Biochemist: The target is a bacterial PIG-L family deacetylase: MFMQNTRKIFLSPHLDDAVYSCGGIIHELIAQGSSVQVWSIFTADPPEGSLSPFAQSLHARWKEKANPSWIRREEDRHALDFLGGTYRHLSYPDCIYRRNAQTNEPIIKKDDDLFSDDYVVENELVLNLVRELKSRLPSKADIICPLGMGGHIDHRVTRLAAEQIGRSLWFYADYPYAAKDPSKVNAFLPDNAEPEVQEFSAAGVDAWLKAIACYPSQISSFWASVDEMDKAVREYASLPISRTLWLKKIN

The starting minibinder is: EVEKYEFEFIKTLDGKKVKIFVDVLDYGEGNYEVDVVVNSKKARDAYEFSAEFNPETKSVKLFIKKR

Predicted structure:
Amino acid sequence: MFMQNTRKIFLSPHLDDAVYSCGGIIHELIAQGSSVQVWSIFTADPPEGSLSPFAQSLHARWKEKANPSWIRREEDRHALDFLGGTYRHLSYPDCIYRRNAQTNEPIIKKDDDLFSDDYVVENELVLNLVRELKSRLPSKADIICPLGMGGHIDHRVTRLAAEQIGRSLWFYADYPYAAKDPSKVNAFLPDNAEPEVQEFSAAGVDAWLKAIACYPSQISSFWASVDEMDKAVREYASLPISRTLWLKKIN
Amino acid sequence: EVEKYEFEFIKTLDGKKVKIFVDVLDYGEGNYEVDVVVNSKKARDAYEFSAEFNPETKSVKLFIKKR
């Protein structure tokens, strides 16, 4: 079923997410002749106005690691070029830069807010993203979006928008969150989701690791070293969840 | 308001078939966007691909130039 359509478009909340979660699958699709694009949503430069205290603290942390937004966009370009795919960067602001439209208060004030159950859906943001995805997505492509495992706000916004475009969707489990508790996947599946295994080879795992390494600005956020990243990703690759996509058909 | 047009070409380049997709978003009044997507990295490395959209005939012309 998944292999019948030769155009694949992965929705990636941030610059790295689709490659981190699906790099082995992406490699295999490209090796079999599919066109694979990764559309990253929250890629805009920081706003020119004053940053929230939380965003300032992250920028200070990142300056030590040299993580400006344009570097992340270049890392994504290199990763997709290495895999043999292509990319598109949509210019929506990351949740750390967003503010409530009525109060002008930052929506994220601390790390826990990134994953908060108390998050209030930003309706205008979602509607704008739905409108853009509906207009830009080609009609004969498979659309693969995150399940939102881990609960990150931007993953949840990406999925919520994708679910409103009126098309059948494929879903991927969000790595590294999916590795922490794979059994939680059932709580994130849409009703009547149909699993399909996407096999990938040892060469696919090797390509996946090399693609992740194209994001050096992000490695230390998840692993202490490249060697630890290598081990962790190989362990995840051995799990069925790492090679499963779920189909929700539009009725 | 926006109209979407999608085209697929199959070309033989250096003895291999290459799929080329041309996606057009037509906003009207002479405003449109054209995107060319090629399924082969080897072809993208060896050739430049571009396309022109004719908003009156709703058709495209594909250009392939060796790098």

Structural biologist: All the structures and binding effects we discuss are computed, not measured.

Biochemist: The first round is R44N. This arginine in the binder's helix hydrogen-bonds to the backbone of target G84 and G85 and rests against T86. Where does the variant stand relative to the starting design?

Structural biologist: Far behind in predicted binding. Asparagine makes no lasting contact, and binder K41 loses its salt bridge to target D81. The new side chain is probably too short to reach the target's loop. The starting design remains the parent, which changes only when a variant improves on it.

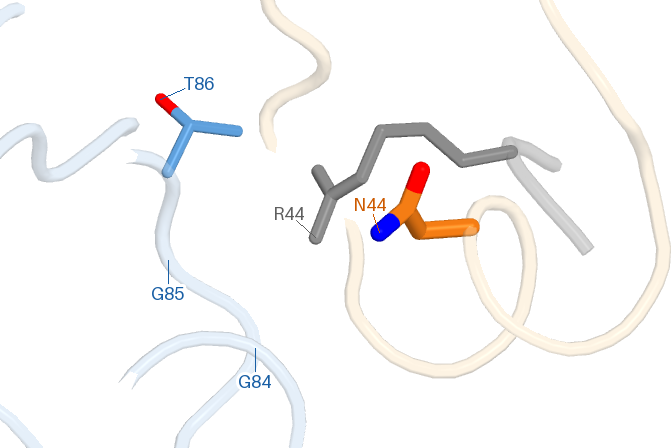
R44N beside target G84, G85 and T86, with the old side chain gray, the new one orange and target residues blue. The close-ups each come from a single predicted structure, whose polar contacts are dashed; some don't hold up in repeat predictions, and the text doesn't count them.

Biochemist: Binder K41, in the same helix, touches target G84 as well as pairing with D81. Would K41R with R44T hurt binding?

Structural biologist: Yes, it's predicted to hurt. R41 trades the salt bridge for a hydrogen bond to the backbone of target F82, and T44 has no stable partner. Either change could be responsible.

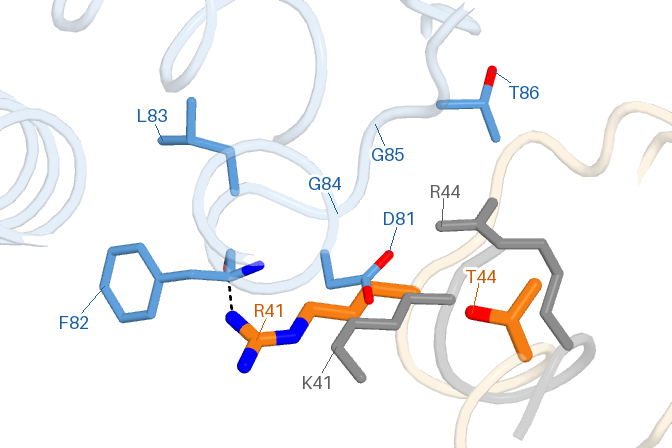
K41R and R44T with the target stretch from D81 to T86.

Biochemist: E6, on the binder's first strand, lies against target P138 and hydrogen-bonds to the backbone and side chain of S139. Could E6M give a tighter hold?

Structural biologist: No, a much looser one is expected. The variant cannot be placed reliably on the target, perhaps because methionine cannot replace the carboxylate's hydrogen bonds.

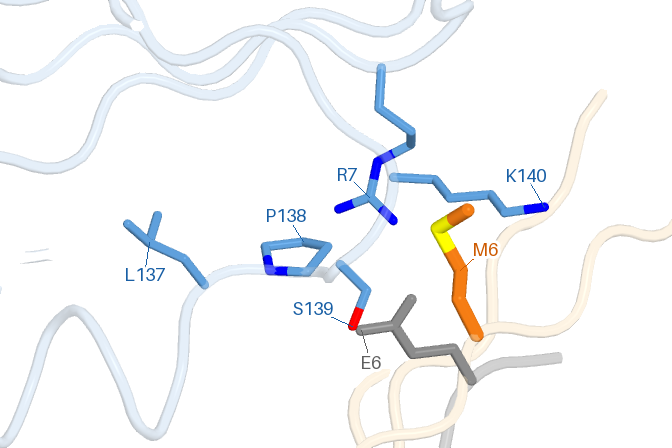
E6M near target R7, P138 and S139.

Biochemist: Binder V2 grazes target S135, binder F21 leans on target R7, and binder D45 sits near the like-charged target D81. If we make V2D, F21W and D45K, do we lose affinity?

Structural biologist: Yes, predicted affinity falls. D2 still only grazes, W21 adds contact with target T6 and S35, and K45 finds no partner. Binder K41 loses its salt bridge and R44 its bond to target G85. That disturbance may explain the drop, but no single substitution can be blamed.

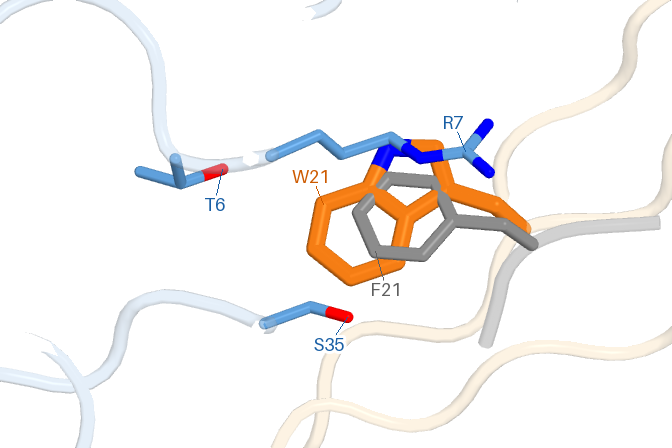
F21W with target T6, R7 and S35.

Biochemist: Where does K41R alone, replacing the lysine paired with target D81, stand against the parent?

Structural biologist: Behind it, as modelled. Arginine bonds to the backbone of target D81 without forming the salt bridge, and binder V37 loses touch with target Q37. Keeping the positive charge is apparently not enough.

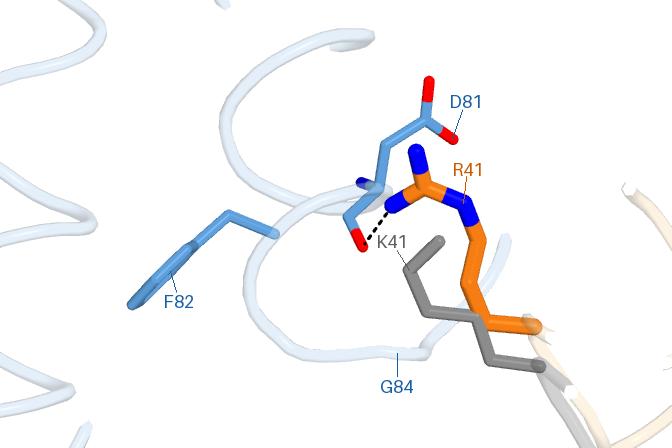
K41R with target D81, F82 and G84.

Biochemist: Binder K4 hydrogen-bonds to the backbone of target K134 and L137. On the binder's second strand, K19 brushes target T6 and D23 forms a salt bridge with target R7. Would K4M, K19H and D23Y hurt?

Structural biologist: Yes, they're predicted to hurt badly, and no dependable binding arrangement emerges. Methionine cannot donate lysine's hydrogen bonds and tyrosine lacks aspartate's charge, so both are plausible causes.

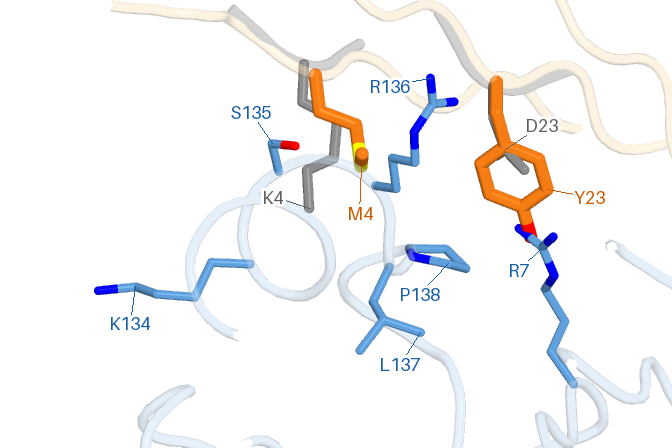
K4M and D23Y laid onto the parent's pose, near target R7, K134 and L137.

Biochemist: Could F21K with R44Y tighten the hold? That changes the ring against target R7 and the arginine bonded to target G84 and G85.

Structural biologist: No, the computed hold is far looser, with no trustworthy placement. Lysine would put a positive charge beside target R7, and tyrosine may be unable to reproduce arginine's backbone bonds.

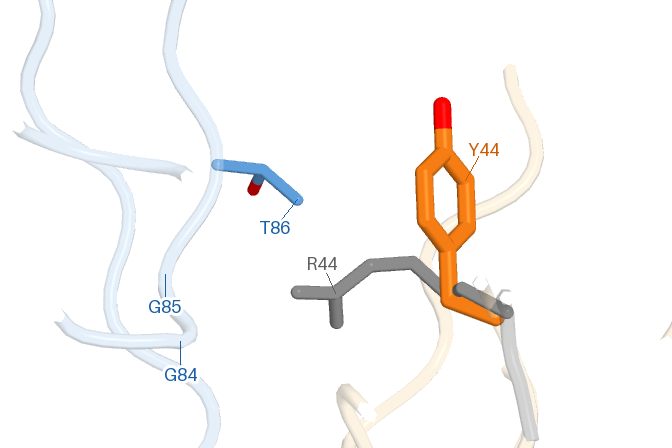
R44Y laid onto the parent's pose, beside target G84, G85 and T86.

Biochemist: Binder L25 rests on target R136, and binder D35 pairs with target R88. If we make L25E and D35Q, do we lose affinity?

Structural biologist: Yes, modelled affinity falls sharply. E25 gains a salt bridge to target R136, but binder E33 loses its own to that arginine. Q35 only hydrogen-bonds to target R88, and binder K41's bridge also goes. The new pairing seems a poor exchange for those lost.

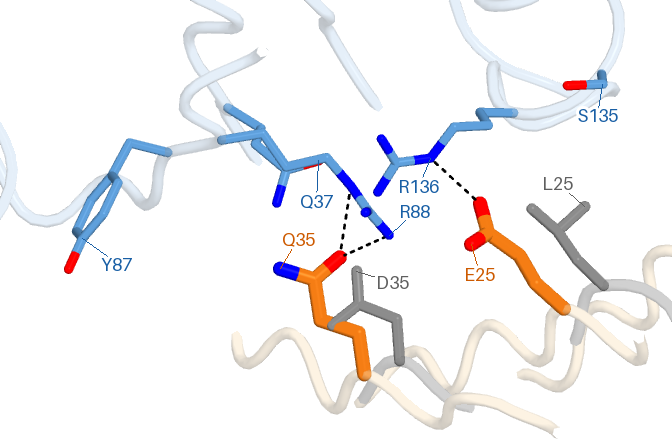
L25E and D35Q with target R88 and R136.

Biochemist: Next is F21W, at the ring against target R7, with E56K, in a binder loop that has no stable contact. Where does this variant stand?

Structural biologist: Ahead of the parent in predicted binding, so both substitutions carry forward. W21 covers target R7 and S35, binder V37 now meets R7 too, and binder K4 settles against target S135. The broader ring is the likelier cause, though a charge effect from K56 cannot be excluded, and F21W was also part of an earlier losing combination.

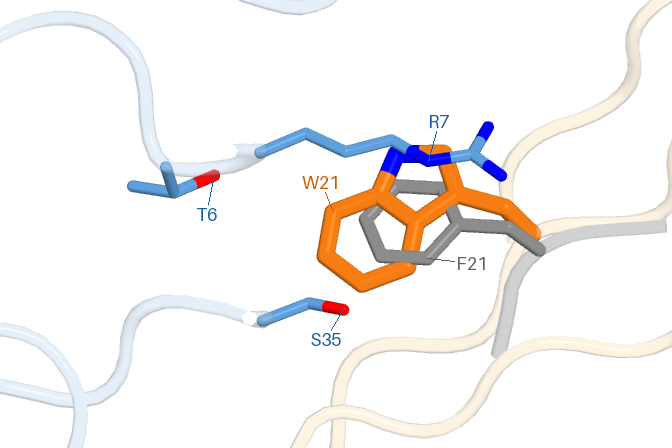
F21W beside target T6, R7 and S35.

Biochemist: On this new parent, would D23G hurt, given that aspartate's salt bridge to target R7?

Structural biologist: Yes, it's expected to hurt severely, and the binder's position becomes uncertain. Glycine removes the charge and may also loosen the strand.

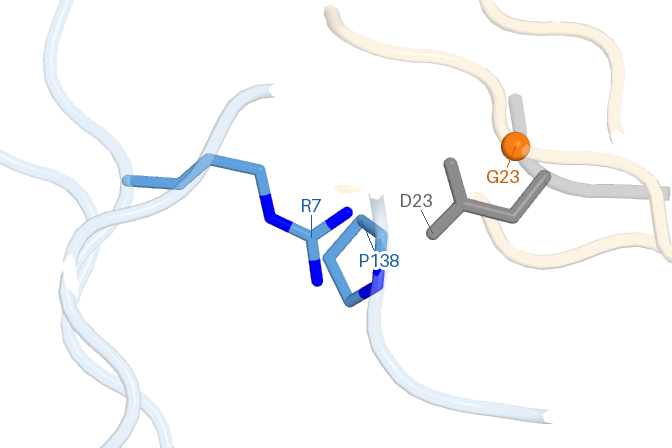
D23G near target R7 and P138.

Biochemist: V37, on the binder's third strand, touches target R7 and Q37. Could V37D give a tighter hold?

Structural biologist: Yes, a tighter hold is predicted, and it joins the parent. Aspartate stays against target R7, forms a salt bridge with it, and hydrogen-bonds to target S35 and Q37. It probably satisfies polar groups that valine could only cover.

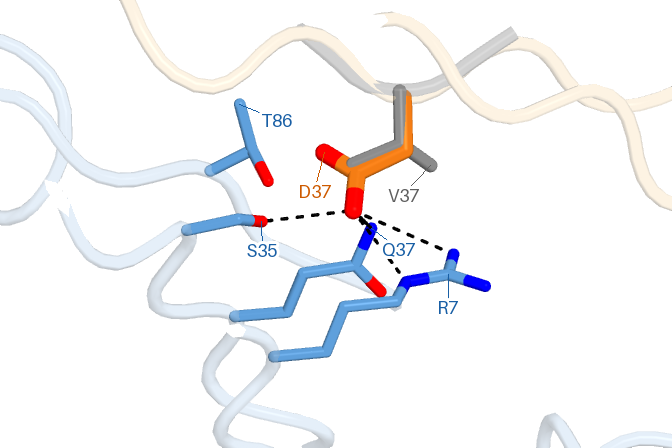
V37D among target R7, S35 and Q37.

Biochemist: Binder I10 and T12 make no persistent contact, while binder D35 pairs with target R88. Do I10V, T12E and D35E cost us affinity?

Structural biologist: No, we gain predicted affinity, and all three are kept. E35 retains the salt bridge, and V10 and E12 stay off the target. Glutamate's extra reach might help, but the contacts don't explain the gain.

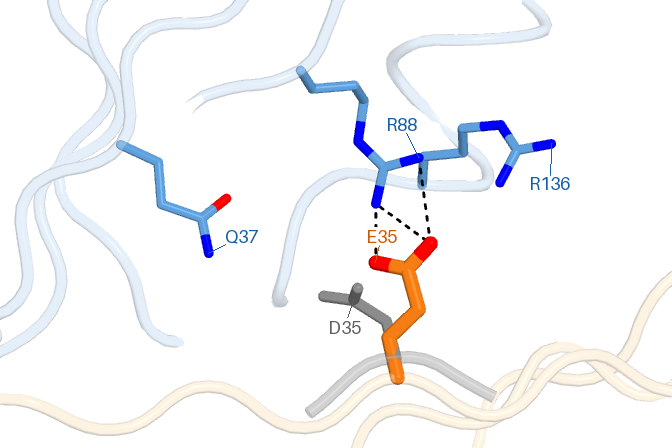
D35E with target Q37, R88 and R136.

Biochemist: Binder E33 pairs with target R136, as binder K41 does with target D81. Where does E33W with K41T stand?

Structural biologist: Far behind the parent, by prediction. W33 makes no lasting contact, and T41 hydrogen-bonds to the backbone of target G84. That bond probably cannot make up for the missing salt bridges.

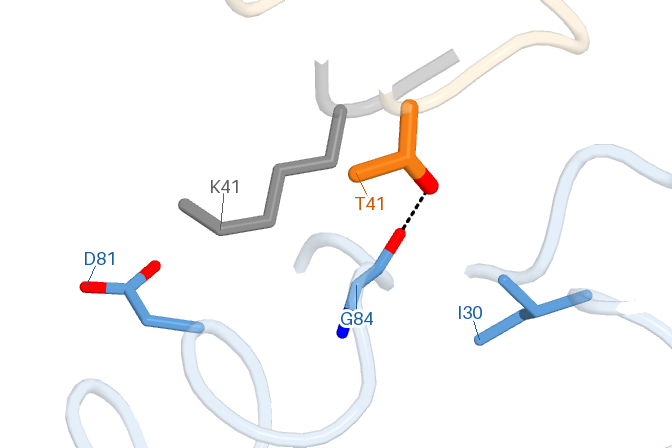
K41T near target I30, D81 and G84.

Biochemist: Would E35I and K41M hurt, replacing the partners of target R88 and D81?

Structural biologist: Yes, computed binding suffers greatly. I35 only skims target R88, and M41 keeps just the contact with target G84. Binder K4 also loses its bond to target K134. Hydrophobic side chains seem poor replacements opposite these charges, although their separate effects are unknown.

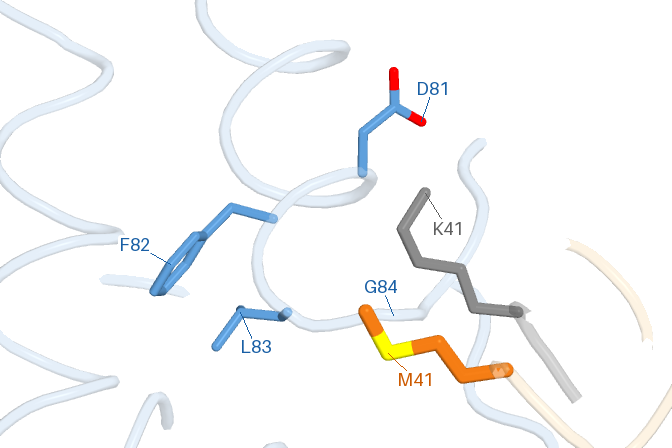
K41M with the target stretch from D81 to G84.

Biochemist: In the current parent, binder K19 hydrogen-bonds to target T6, and binder R44 engages target G84 and T86. Could K19H with R44S tighten the hold?

Structural biologist: No, the modelled hold is much looser. Neither new residue stays in contact with the target. This fits the earlier losses with short side chains at position 44, though H19 may contribute.

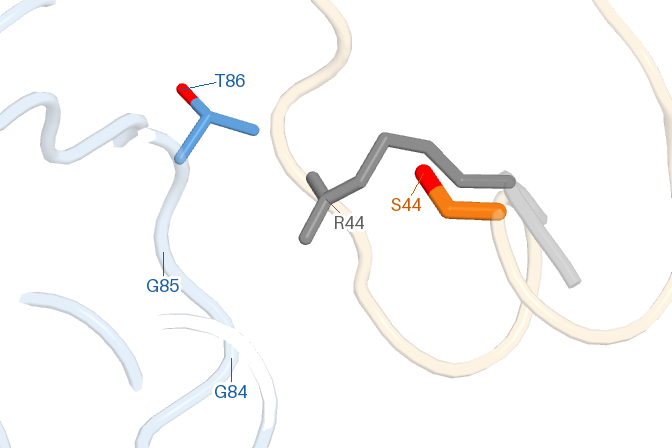
R44S beside target G84, G85 and T86.

Biochemist: Binder E6 still sits against target P138 and bonds to S139. If we make E6V, do we lose affinity?

Structural biologist: Yes, a large fall is predicted. Valine scarcely reaches target R7 and S139, and binder K19 loses its bond to target T6. Since methionine also fares badly here, the site appears to need hydrogen bonding more than hydrophobic bulk.

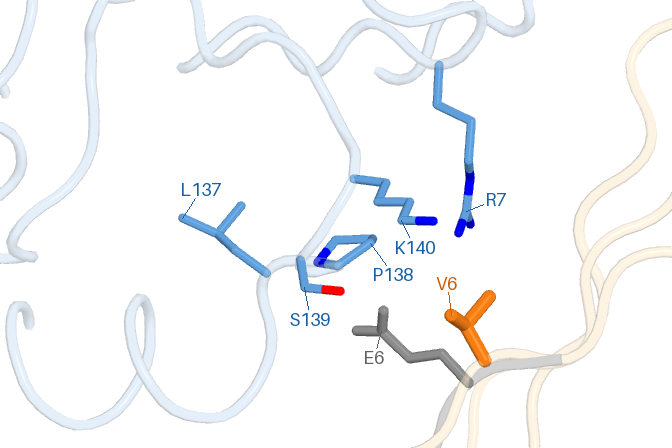
E6V near target R7, P138 and S139.

Biochemist: Binder W21 now lies across target T6, R7 and S35. Where does W21E stand?

Structural biologist: Far behind in the predictions, with no reliable bound structure. Although glutamate could in principle pair with target R7, this position seems to need a broad ring. Another acid near binder D23 and D37 may also bring repulsion.

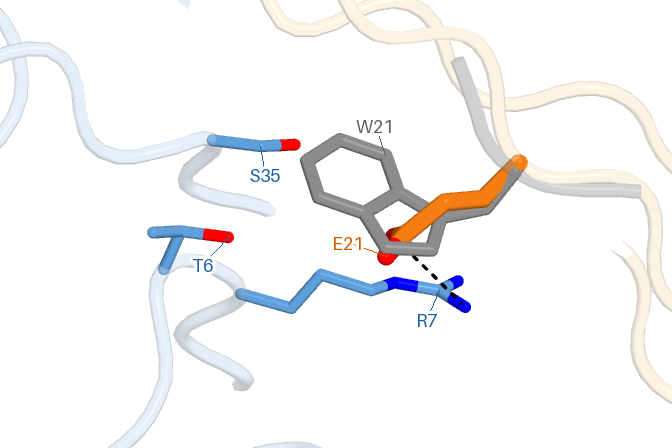
W21E with target T6, R7 and S35.

Biochemist: Would K19R and D23T hurt, changing the lysine bonded to target T6 and the aspartate paired with target R7?

Structural biologist: Yes, they're predicted to hurt. R19 keeps the hydrogen bond, but T23 hardly meets target R7. Binder W21 also slips off target T6, and binder D37 loses its bond to target Q37. The missing salt bridge is the likeliest cause, in line with D23G.

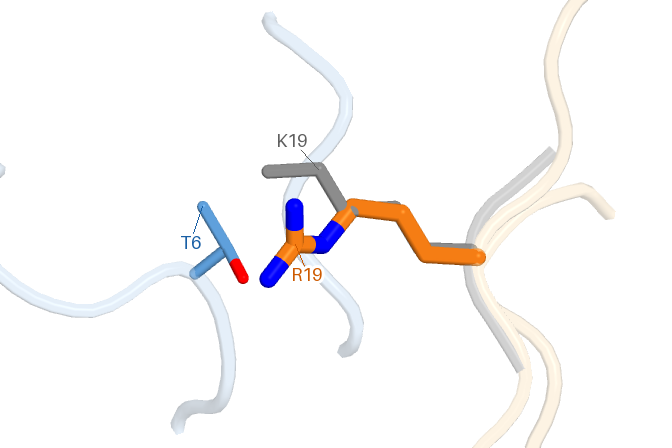
K19R beside target T6.

Biochemist: Which design comes out best overall?

Structural biologist: The one carrying I10V, T12E, F21W, D35E, V37D and E56K. It is predicted to bind far better than the start, with a confidently modelled interface.

Its sequence is: EVEKYEFEFVKELDGKKVKIWVDVLDYGEGNYEVEVDVNSKKARDAYEFSAEFNPKTKSVKLFIKKR

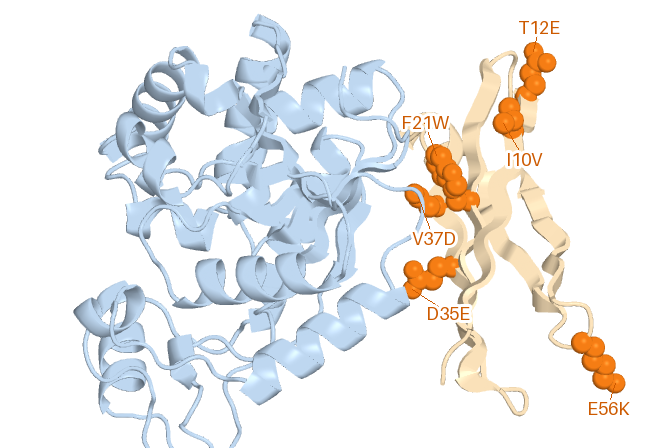
The final complex, with the target pale blue, the binder pale orange and side chains that differ from the start as orange spheres.

Biochemist: So what does this target want from a binder?

Structural biologist: The predictions favor a sheet that presents acids to the target's arginines: binder D23 and D37 to R7, binder E35 to R88, and binder E33 to R136. They also favor an aromatic ring at binder position 21, tryptophan in the best design, against target R7. V37D is the one gain traced to a single substitution.

Around that core, they favor side chains that hydrogen-bond to the target's backbone: binder E6 to target S139, the long binder R44 to target G84, and probably binder K4 to target K134 and L137. Lysine at binder position 41 suits target D81 better than arginine does.

They argue against hydrophobic residues at binder position 6, short ones at 44, charged ones at 21, and removing the acid at 23. Neutral replacements at 33, 35 and 41 also fare poorly, though only combinations test them. An added salt bridge appears most useful when it leaves the existing ones intact.